Client: The target is a DUF6894 family protein from Methylobacterium, possibly just one domain of it: MPLYFFNVHDNGPAAWDDIGSNLTCREDIESHAMRLIIAARSRHKTHGQIGVTTTVLVQYEDGGIALTAIDRPGRDVLFVWSADRQ

The starting binder is a nanobody: QVQLQESGGGLVQAGGSLRLSCTVSGRIPSDDAMGWFRQAAGKGREFVAAMLWGDGDTYHTDSVKGRFTISKDSAKNTMYLQMNSLKPEDTAVYYCAHLKFEQDGNRFGLRTNWGQGTQVTVSS

Folding the sequences together gives this model.
């Protein structure tokens, strides 16, 4: 079962995932990234931050990128999958 | 810890409607979010819709836009998902969730509190 790390980048210091998550399908990976994006939106609104882009960089243990999830204000979340590893 | 209870699931024919409810026991902070997720048999848990609890801003996944509407009644401490124009591919267990993103320096945690789920079955 692959181990994925969900690192969150917005207008502040990066939020690094030191724990990781064992996930097996793209739906679960995208759902996890979406939950982080929604939580970040709530925090931005509470702190009066507008126009903030949030990127969730989903990485393997070795740092290789599996998924980039981008939340830009006024646009749908964009999911960009890297090529499968094998 | 808040407790979440879903209700309103059931069997419905394609083209029909259902309204799901999520009753919250306890207080949801205004800077948190609530959401609906669904899991079809043999599949992962998919994002459906979410609402920022303080502002009431809502988000819906593309496949349900125009058909599903998330809402709340703050007096009843209840979140809803109105599901219209239901399709067989909407068949799933639907979960309500409380979403919290916590950051401590460069380390973060995602805390998700899930309800027990309610089955929605859409027959053709």
């Amino acid at each position: 079962m692959p181990l994925y790390f969900f690192n969150v980048h917005d207008n502040g210091p990066a939020a690094w995932d030191d724990i990781g998550s064992n996930l097996t399908c793209r739906e679960d990976i995208e759902s996890h990234a979406m939950r982080l994006i929604i939580a970040a939106r709530s925090r931005h609104k509470t702190h009066g931050q507008i126009g903030v882009t949030t990127t969730v960089l989903v990485q393997y243990e070795d740092g290789g990128i599996a998924l980039t999830a981008i939340d830009r204000p006024g646009r749908d979340v964009l999911f960009v999958w890297s090529a499968d590893r094998q | 810890q808040v407790q979440l209870q879903e209700s309103g699931g059931g069997l419905v024919q394609a083209g029909g409607s259902l309204r799901l409810s999520c009753t919250v026991s306890g207080r949801i902070p205004s800077d948190d979010a609530m959401g609906w997720f669904r899991q079809a048999a043999g599949k992962g848990r998919e994002f459906v819709a979410a609402m920022l609890w303080g502002d009431g801003d809502t988000y819906h996944t593309d496949s349900v836009k125009g058909r599903f509407t998330i809402s709340k009644d703050s007096a009843k401490n209840t979140m809803y998902l109105q599901m219209n124009s239901l399709k067989p591919e909407d068949t799933a267990v639907y979960y309500c969730a409380h979403l919290k993103f916590e950051q401590d320096g460069n380390r973060f945690g995602l805390r998700t509190n899930w309800g027990q789920g309610t089955q929605v079955t859409v027959s053709s």

How does it sit on the target?

Consultant: Mostly along a helix. With each chain numbered sequentially, not by an antibody scheme, binder F37, L99, L110 and W114 gather around target R35, while binder F47, A50 and L99 cover target I38. In CDR2, D55 and D57 form salt bridges with target K45. CDR3 also reaches a target loop at A15 and W16. All structures and binding changes here are computed, not measured in the lab. Each trial starts from the best design so far, the parent.

Client: In the first trial, does A50F retain, exceed or fall short of the parent's binding?

Consultant: It is predicted to fall short. A50, in CDR2, rests against target I38, and with phenylalanine there the binder has no reliable placement. The ring probably needs more room than the helix leaves.

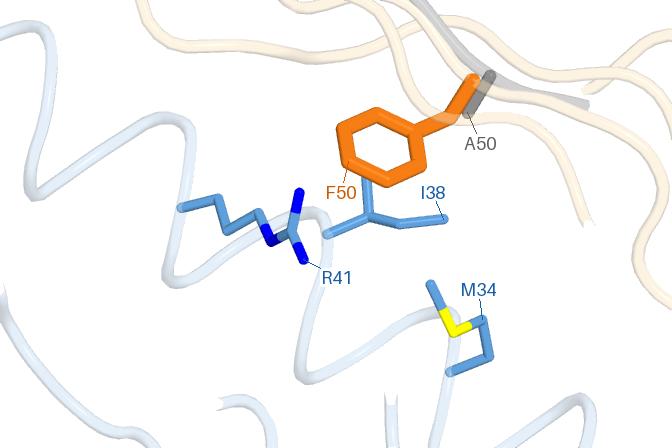
A50F near target M34, I38 and R41, with the old side chain gray, the new one orange and target residues blue. These views use one predicted model apiece and draw its polar contacts as dashes; only those that persist from model to model count as bonds in the text.

Client: Is A50L with R107A expected to enhance or reduce affinity?

Consultant: It is expected to reduce it greatly. In the parent, binder A50 meets target I38, and R107 in CDR3 only grazes target W16, D18 and I19. The variant does not dock convincingly. Crowding at position 50 would fit the previous trial, but the two mutations are not separated.

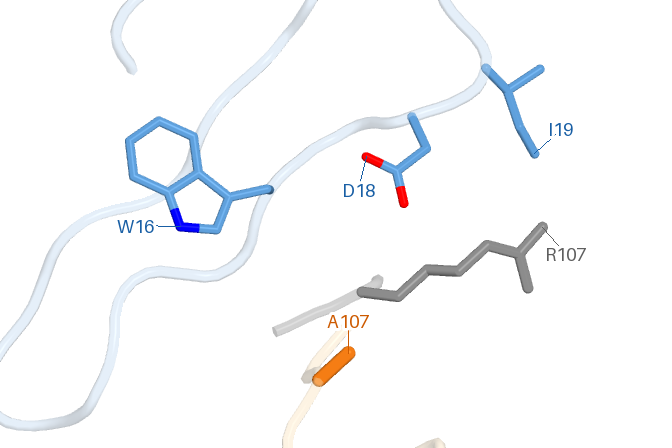
R107A near target W16, D18 and I19, with the variant laid onto the parent's pose.

Client: What does L99K do to binding?

Consultant: It severely impairs predicted binding. L99, in CDR3, lies against target R35 and I38, and the lysine variant finds no dependable pose. A positive charge is likely unwelcome between an arginine and a hydrophobic side chain.

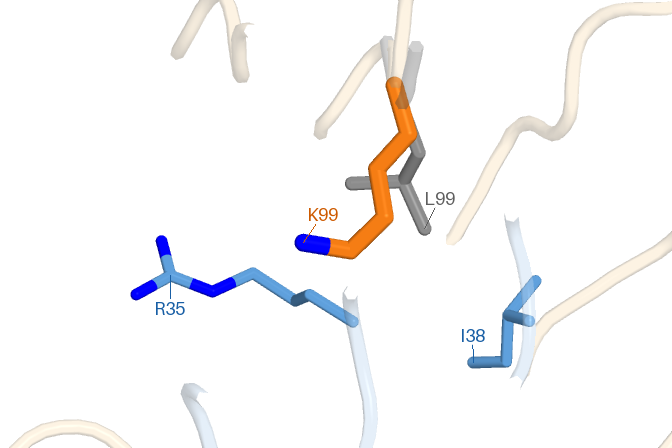
L99K near target R35 and I38, with the variant overlaid on the parent's pose.

Client: How does Q103S compare with the parent?

Consultant: It is predicted to retain about the same binding. Q103, in CDR3, only brushes target R43, and serine makes no lasting contact, so there seems little to lose in this parent. Elsewhere, binder D31 gains a hydrogen bond to target T46, while binder K43 leaves target E27. The parent stays.

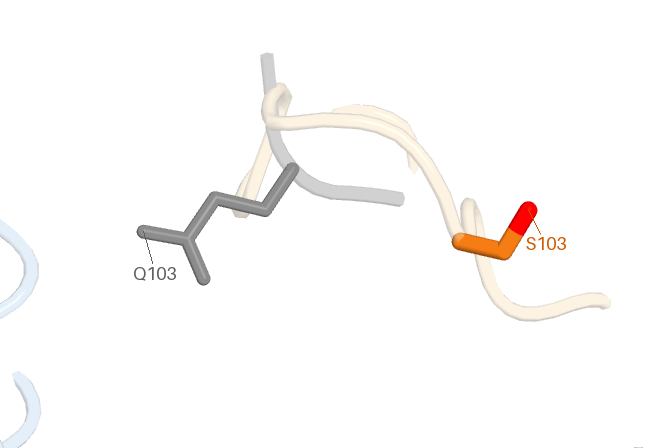
Q103S, with the parent laid onto the new pose and no target residue close enough to draw.

Client: Should G109R raise or lower affinity?

Consultant: It is expected to raise it. Neither glycine nor arginine holds a steady target contact at this CDR3 position, although neighbouring F108 now reaches target A39. The arginine may influence the loop's shape, but the contacts do not settle the cause. G109R is carried forward.

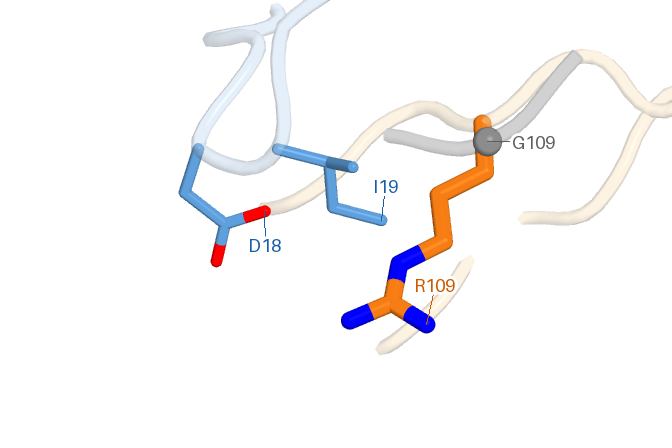
G109R with target D18 and I19.

Client: What happens to binding with D57T and R107S?

Consultant: Predicted binding weakens. Binder D57 trades its salt bridge with target K45 for a hydrogen bond from threonine. Binder R107, which in this parent pairs with target D18, becomes a serine with no stable contact. Two charge pairs disappear together, and either could account for the decline.

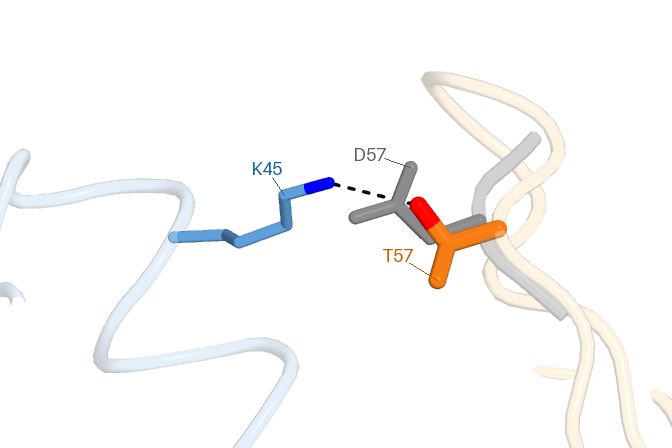
D57T with target K45.

Client: Does F101R match, beat or trail the parent?

Consultant: It is predicted to trail far behind. F101, in CDR3, sits on A39 of the target helix, and with arginine the binder's placement becomes uncertain. That nonpolar patch probably suits a ring much better than a charged group that needs water or a partner.

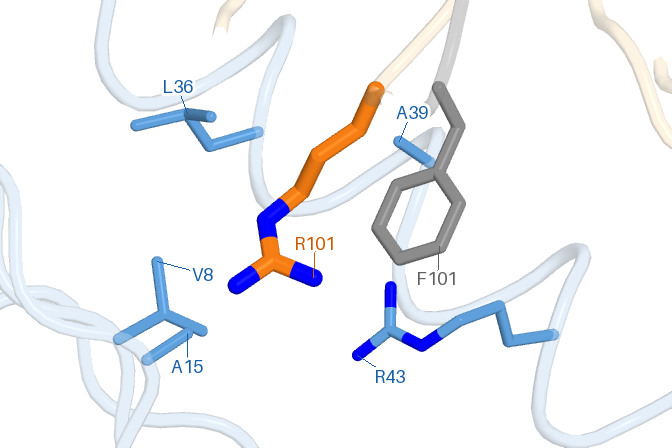
F101R among target V8, A15, L36, A39 and R43.

Client: Is T112Q expected to be affinity-enhancing or affinity-reducing?

Consultant: It is expected to be neither. At this CDR3 position, both threonine and glutamine lie against target R35 and hydrogen-bond to it, so they appear to do the same job. Binder F101 picks up target V8 and L36, while binder F108 loses target A39. The mutation is not kept.

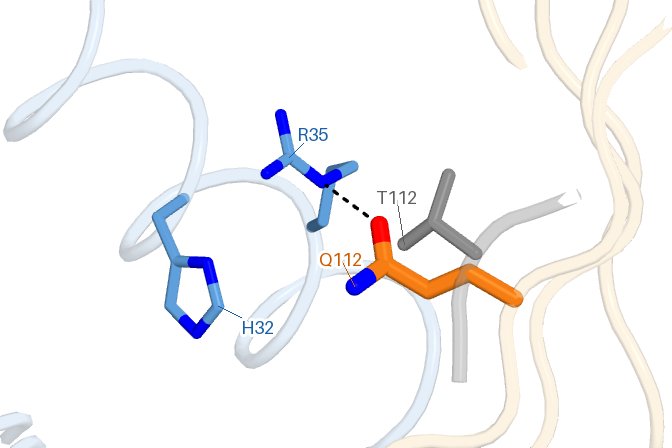
T112Q with target H32 and R35.

Client: What do N106Y and F108Y do together?

Consultant: They greatly enhance predicted binding. Binder N106 only skims target A14, A15 and W16 in the parent, whereas Y106 rests on target P13 and pairs backbone to backbone with W16. Binder F108 touches target A15, L36 and A39. Y108 keeps the first two, adds target W16 and D17, and hydrogen-bonds to the backbones of target F6 and W16.

Nearby, binder Q103 settles on target A15, binder F101 reaches target L36, and binder R109 forms a salt bridge with target D18. Tyrosine offers both a ring and a hydroxyl, and the pair seems to seat CDR3 along the target loop. Neither can be credited alone, and both are carried forward.

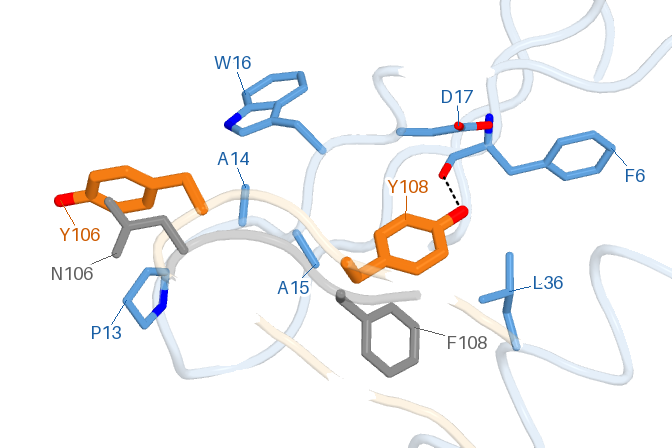
N106Y and F108Y with target F6, P13, A15, W16, D17 and L36.

Client: Does L99D with R107K retain, exceed or fall short of the parent's binding?

Consultant: It is predicted to fall far short. Binder D99 gains a salt bridge with target R35 but gives up leucine's contact with target I38. Binder K107 preserves arginine's salt bridge with target D18. That makes lost hydrophobic packing at 99 the likelier cause, in line with L99K, though the lysine at 107 may contribute.

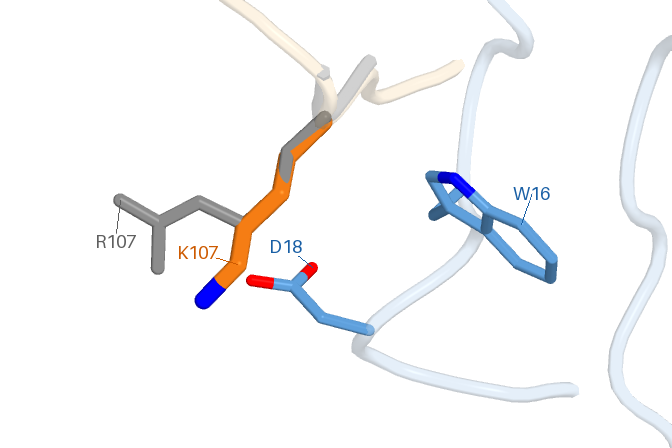
R107K with target W16 and D18.

Client: Would Q103R strengthen or weaken affinity?

Consultant: It is expected to weaken it. Arginine keeps glutamine's contact with target A15 and adds a hydrogen bond to the backbone of target P13, but binder Y108 loses its backbone pairing with target W16. The longer side chain may gain its bond at the expense of the loop's fit.

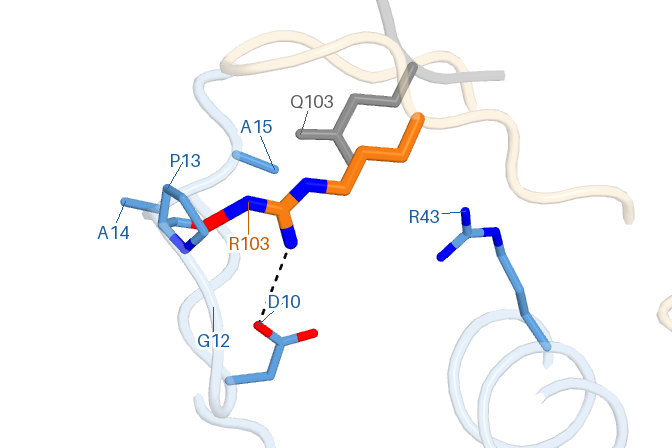
Q103R near target D10, P13, A15 and R43.

Client: How does Q103L affect binding?

Consultant: It sharply impairs modelled binding. Binder Q103 lies against target A15, while leucine finds no regular partner. A polar side chain may suit this spot better, but that lost contact hardly explains so large a drop.

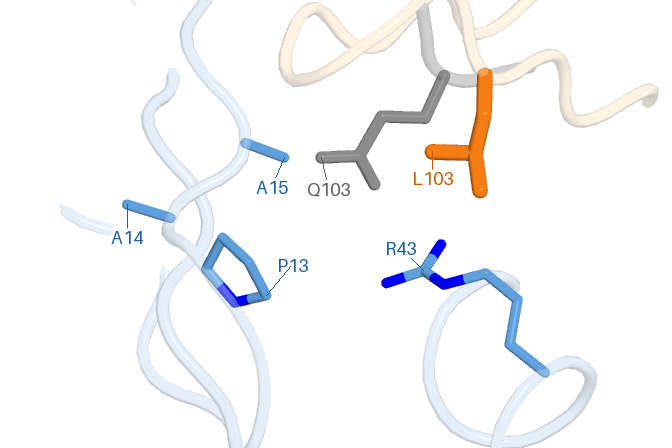
Q103L near target P13, A14, A15 and R43.

Client: Where does Y59E with Q103Y stand against the parent?

Consultant: Far below it in predicted binding. In CDR2, E59 keeps tyrosine's contact with target R41 and adds a salt bridge, but also brings a negative charge near target D76. Binder Y103 loses glutamine's contact with target A15, binder Y106 leaves target P13, and binder Y108 loses its bond to target F6. Charge repulsion, a disturbed CDR3 or both could be responsible.

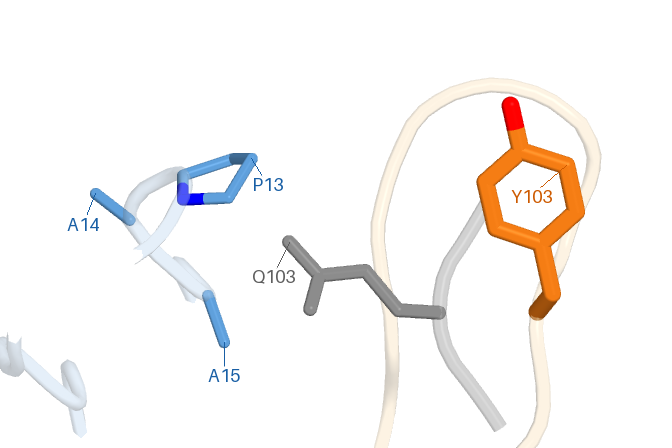
Q103Y near target P13, A14 and A15.

Client: Is Q103F likely to enhance or reduce affinity?

Consultant: It is expected to reduce it greatly. Phenylalanine does not hold the contact with target A15. Again binder Y106 and Y108 let go of target P13 and F6, and binder F101 also leaves target R43. With no second mutation present, a ring at 103 appears sufficient to unsettle its CDR3 neighbours.

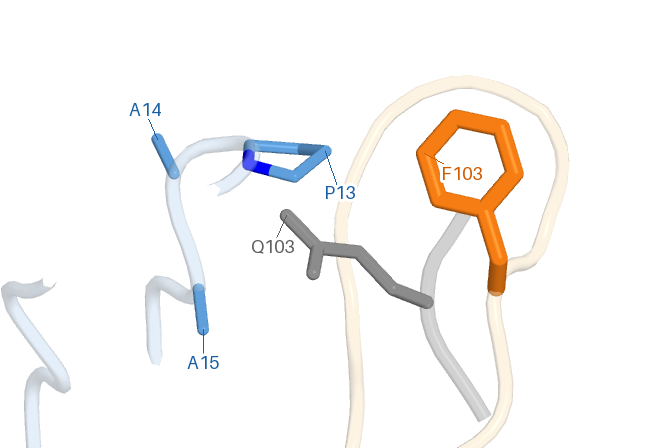
Q103F near target P13, A14 and A15.

Client: Explain what L99W does to binding.

Consultant: It enhances predicted binding. Like leucine, tryptophan covers target R35 and I38, and it adds a hydrogen bond to the R35 backbone. Binder Y59 also reaches target I38, although binder L110 leaves target R35. Unlike lysine or aspartate, tryptophan supplies a polar group on a broad, uncharged surface, which plausibly suits this part of the helix. L99W is carried forward.

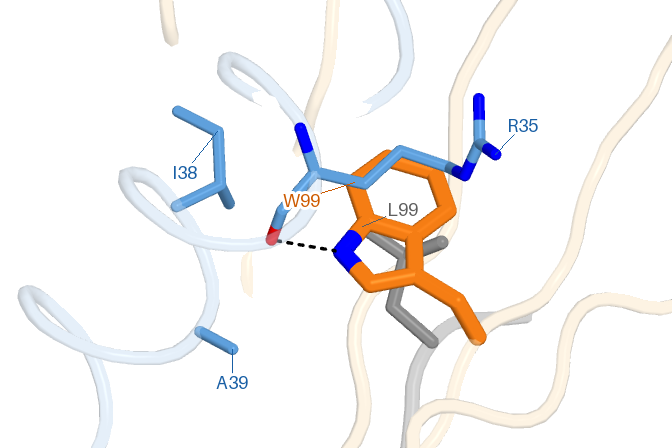
L99W with target R35, I38 and A39.

Client: Does A50M keep, surpass or fall below the parent's binding?

Consultant: It is predicted to fall far below. Alanine's fit against target I38 gives way to a complex with no trustworthy pose. Phenylalanine, leucine and methionine are all larger than alanine, and every variant carrying one at 50 loses its placement, which suggests a tight space.

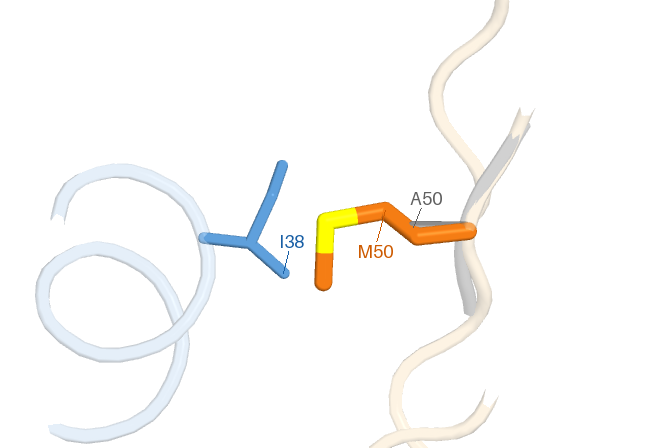
A50M near target I38, with the variant laid onto the parent's pose.

Client: Should L52Y increase or decrease affinity?

Consultant: A large decrease is expected. L52, in CDR2, leans on target S42. Tyrosine touches target I38, R41 and S42 and hydrogen-bonds to the backbones of I38 and S42, while binder D57 stops packing against target K45. The contacts look richer and do not explain the result, though the ring may be hard to accommodate.

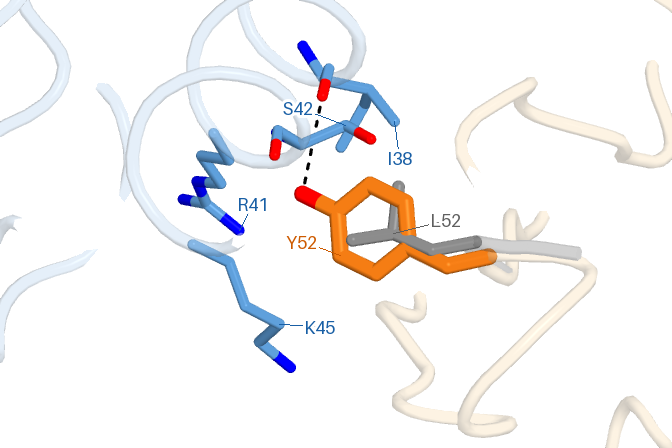
L52Y with target I38, R41, S42 and K45.

Client: What is the effect of D55Q with Y59F?

Consultant: Predicted binding is essentially unchanged. Binder Q55 loses aspartate's salt bridge with target K45 but stays against it and hydrogen-bonds to target S42 and T46, which may compensate. Binder F59 covers target I38 and R41 just as tyrosine does, hinting that the hydroxyl matters little. Neither mutation is kept.

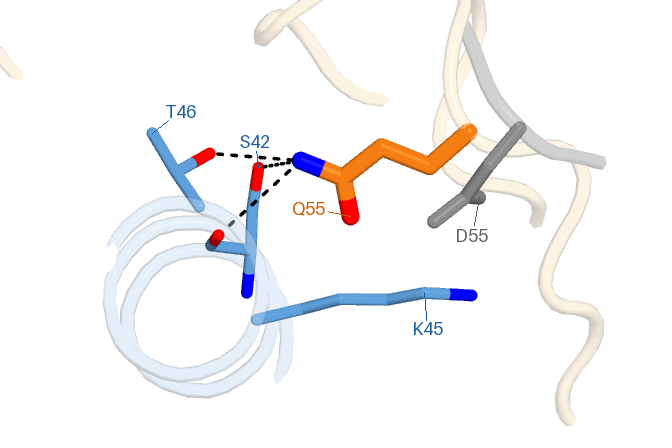
D55Q with target S42, K45 and T46.

Client: Does R107G retain, exceed or fall short of the parent's binding?

Consultant: It is predicted to fall far short. Binder R107 lies against target D18 and forms a salt bridge with it, whereas glycine merely grazes target W16. Binder R109 also loses its bridge to D18, and binder Y106 its backbone bond to W16. Glycine removes the charge and probably loosens the whole segment, so R107 stays.

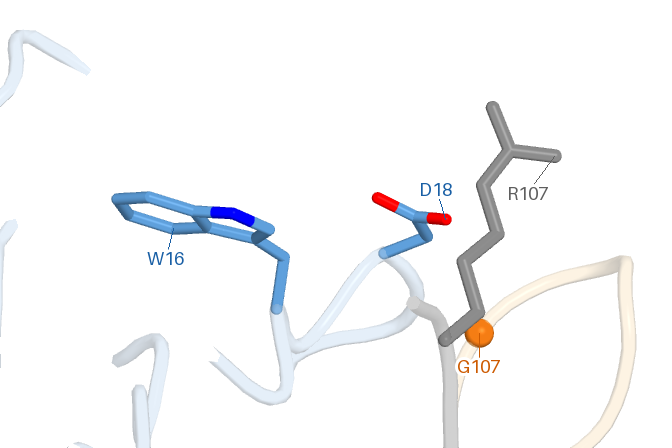
R107G with target W16 and D18.

Client: Which design is best overall?

Consultant: The one carrying L99W, N106Y, F108Y and G109R, which has a confidently modelled interface and is predicted to bind far better than the start: QVQLQESGGGLVQAGGSLRLSCTVSGRIPSDDAMGWFRQAAGKGREFVAAMLWGDGDTYHTDSVKGRFTISKDSAKNTMYLQMNSLKPEDTAVYYCAHWKFEQDGYRYRLRTNWGQGTQVTVSS

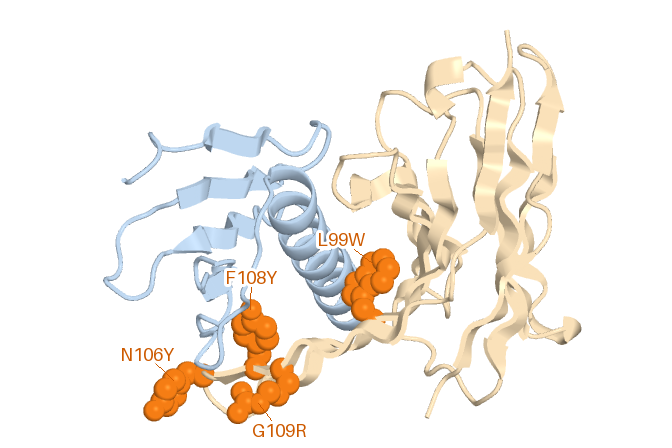
The final complex, with the target pale blue, the binder pale orange and the side chains changed by L99W, N106Y, F108Y and G109R as orange spheres.

Client: What does this target want from a binder?

Consultant: Along the target helix, the predictions favor uncharged packing: binder W99 over target R35 and I38, binder F101 over target L36 and A39, and framework F37 and W114 beside target R35. In CDR2 they favor a small alanine at 50, leucine at 52, an aromatic ring at 59, and acidic or polar partners for target K45, with aspartate the safer choice at 57.

Along the target loop, they favor the binder's Y106 and Y108 together, both pairing with the backbone of target W16, and arginines at 107 and 109 facing target D18. Once those tyrosines are present, glutamine fares best of the residues tried at binder position 103.

They disfavor extra bulk at binder positions 50 and 52, charge at 99, arginine at 101, hydrophobic or aromatic residues at 103, and glycine at 107. An added hydrogen bond or salt bridge is no guarantee of better predicted binding, especially when it costs packing on the helix or backbone pairing with the loop.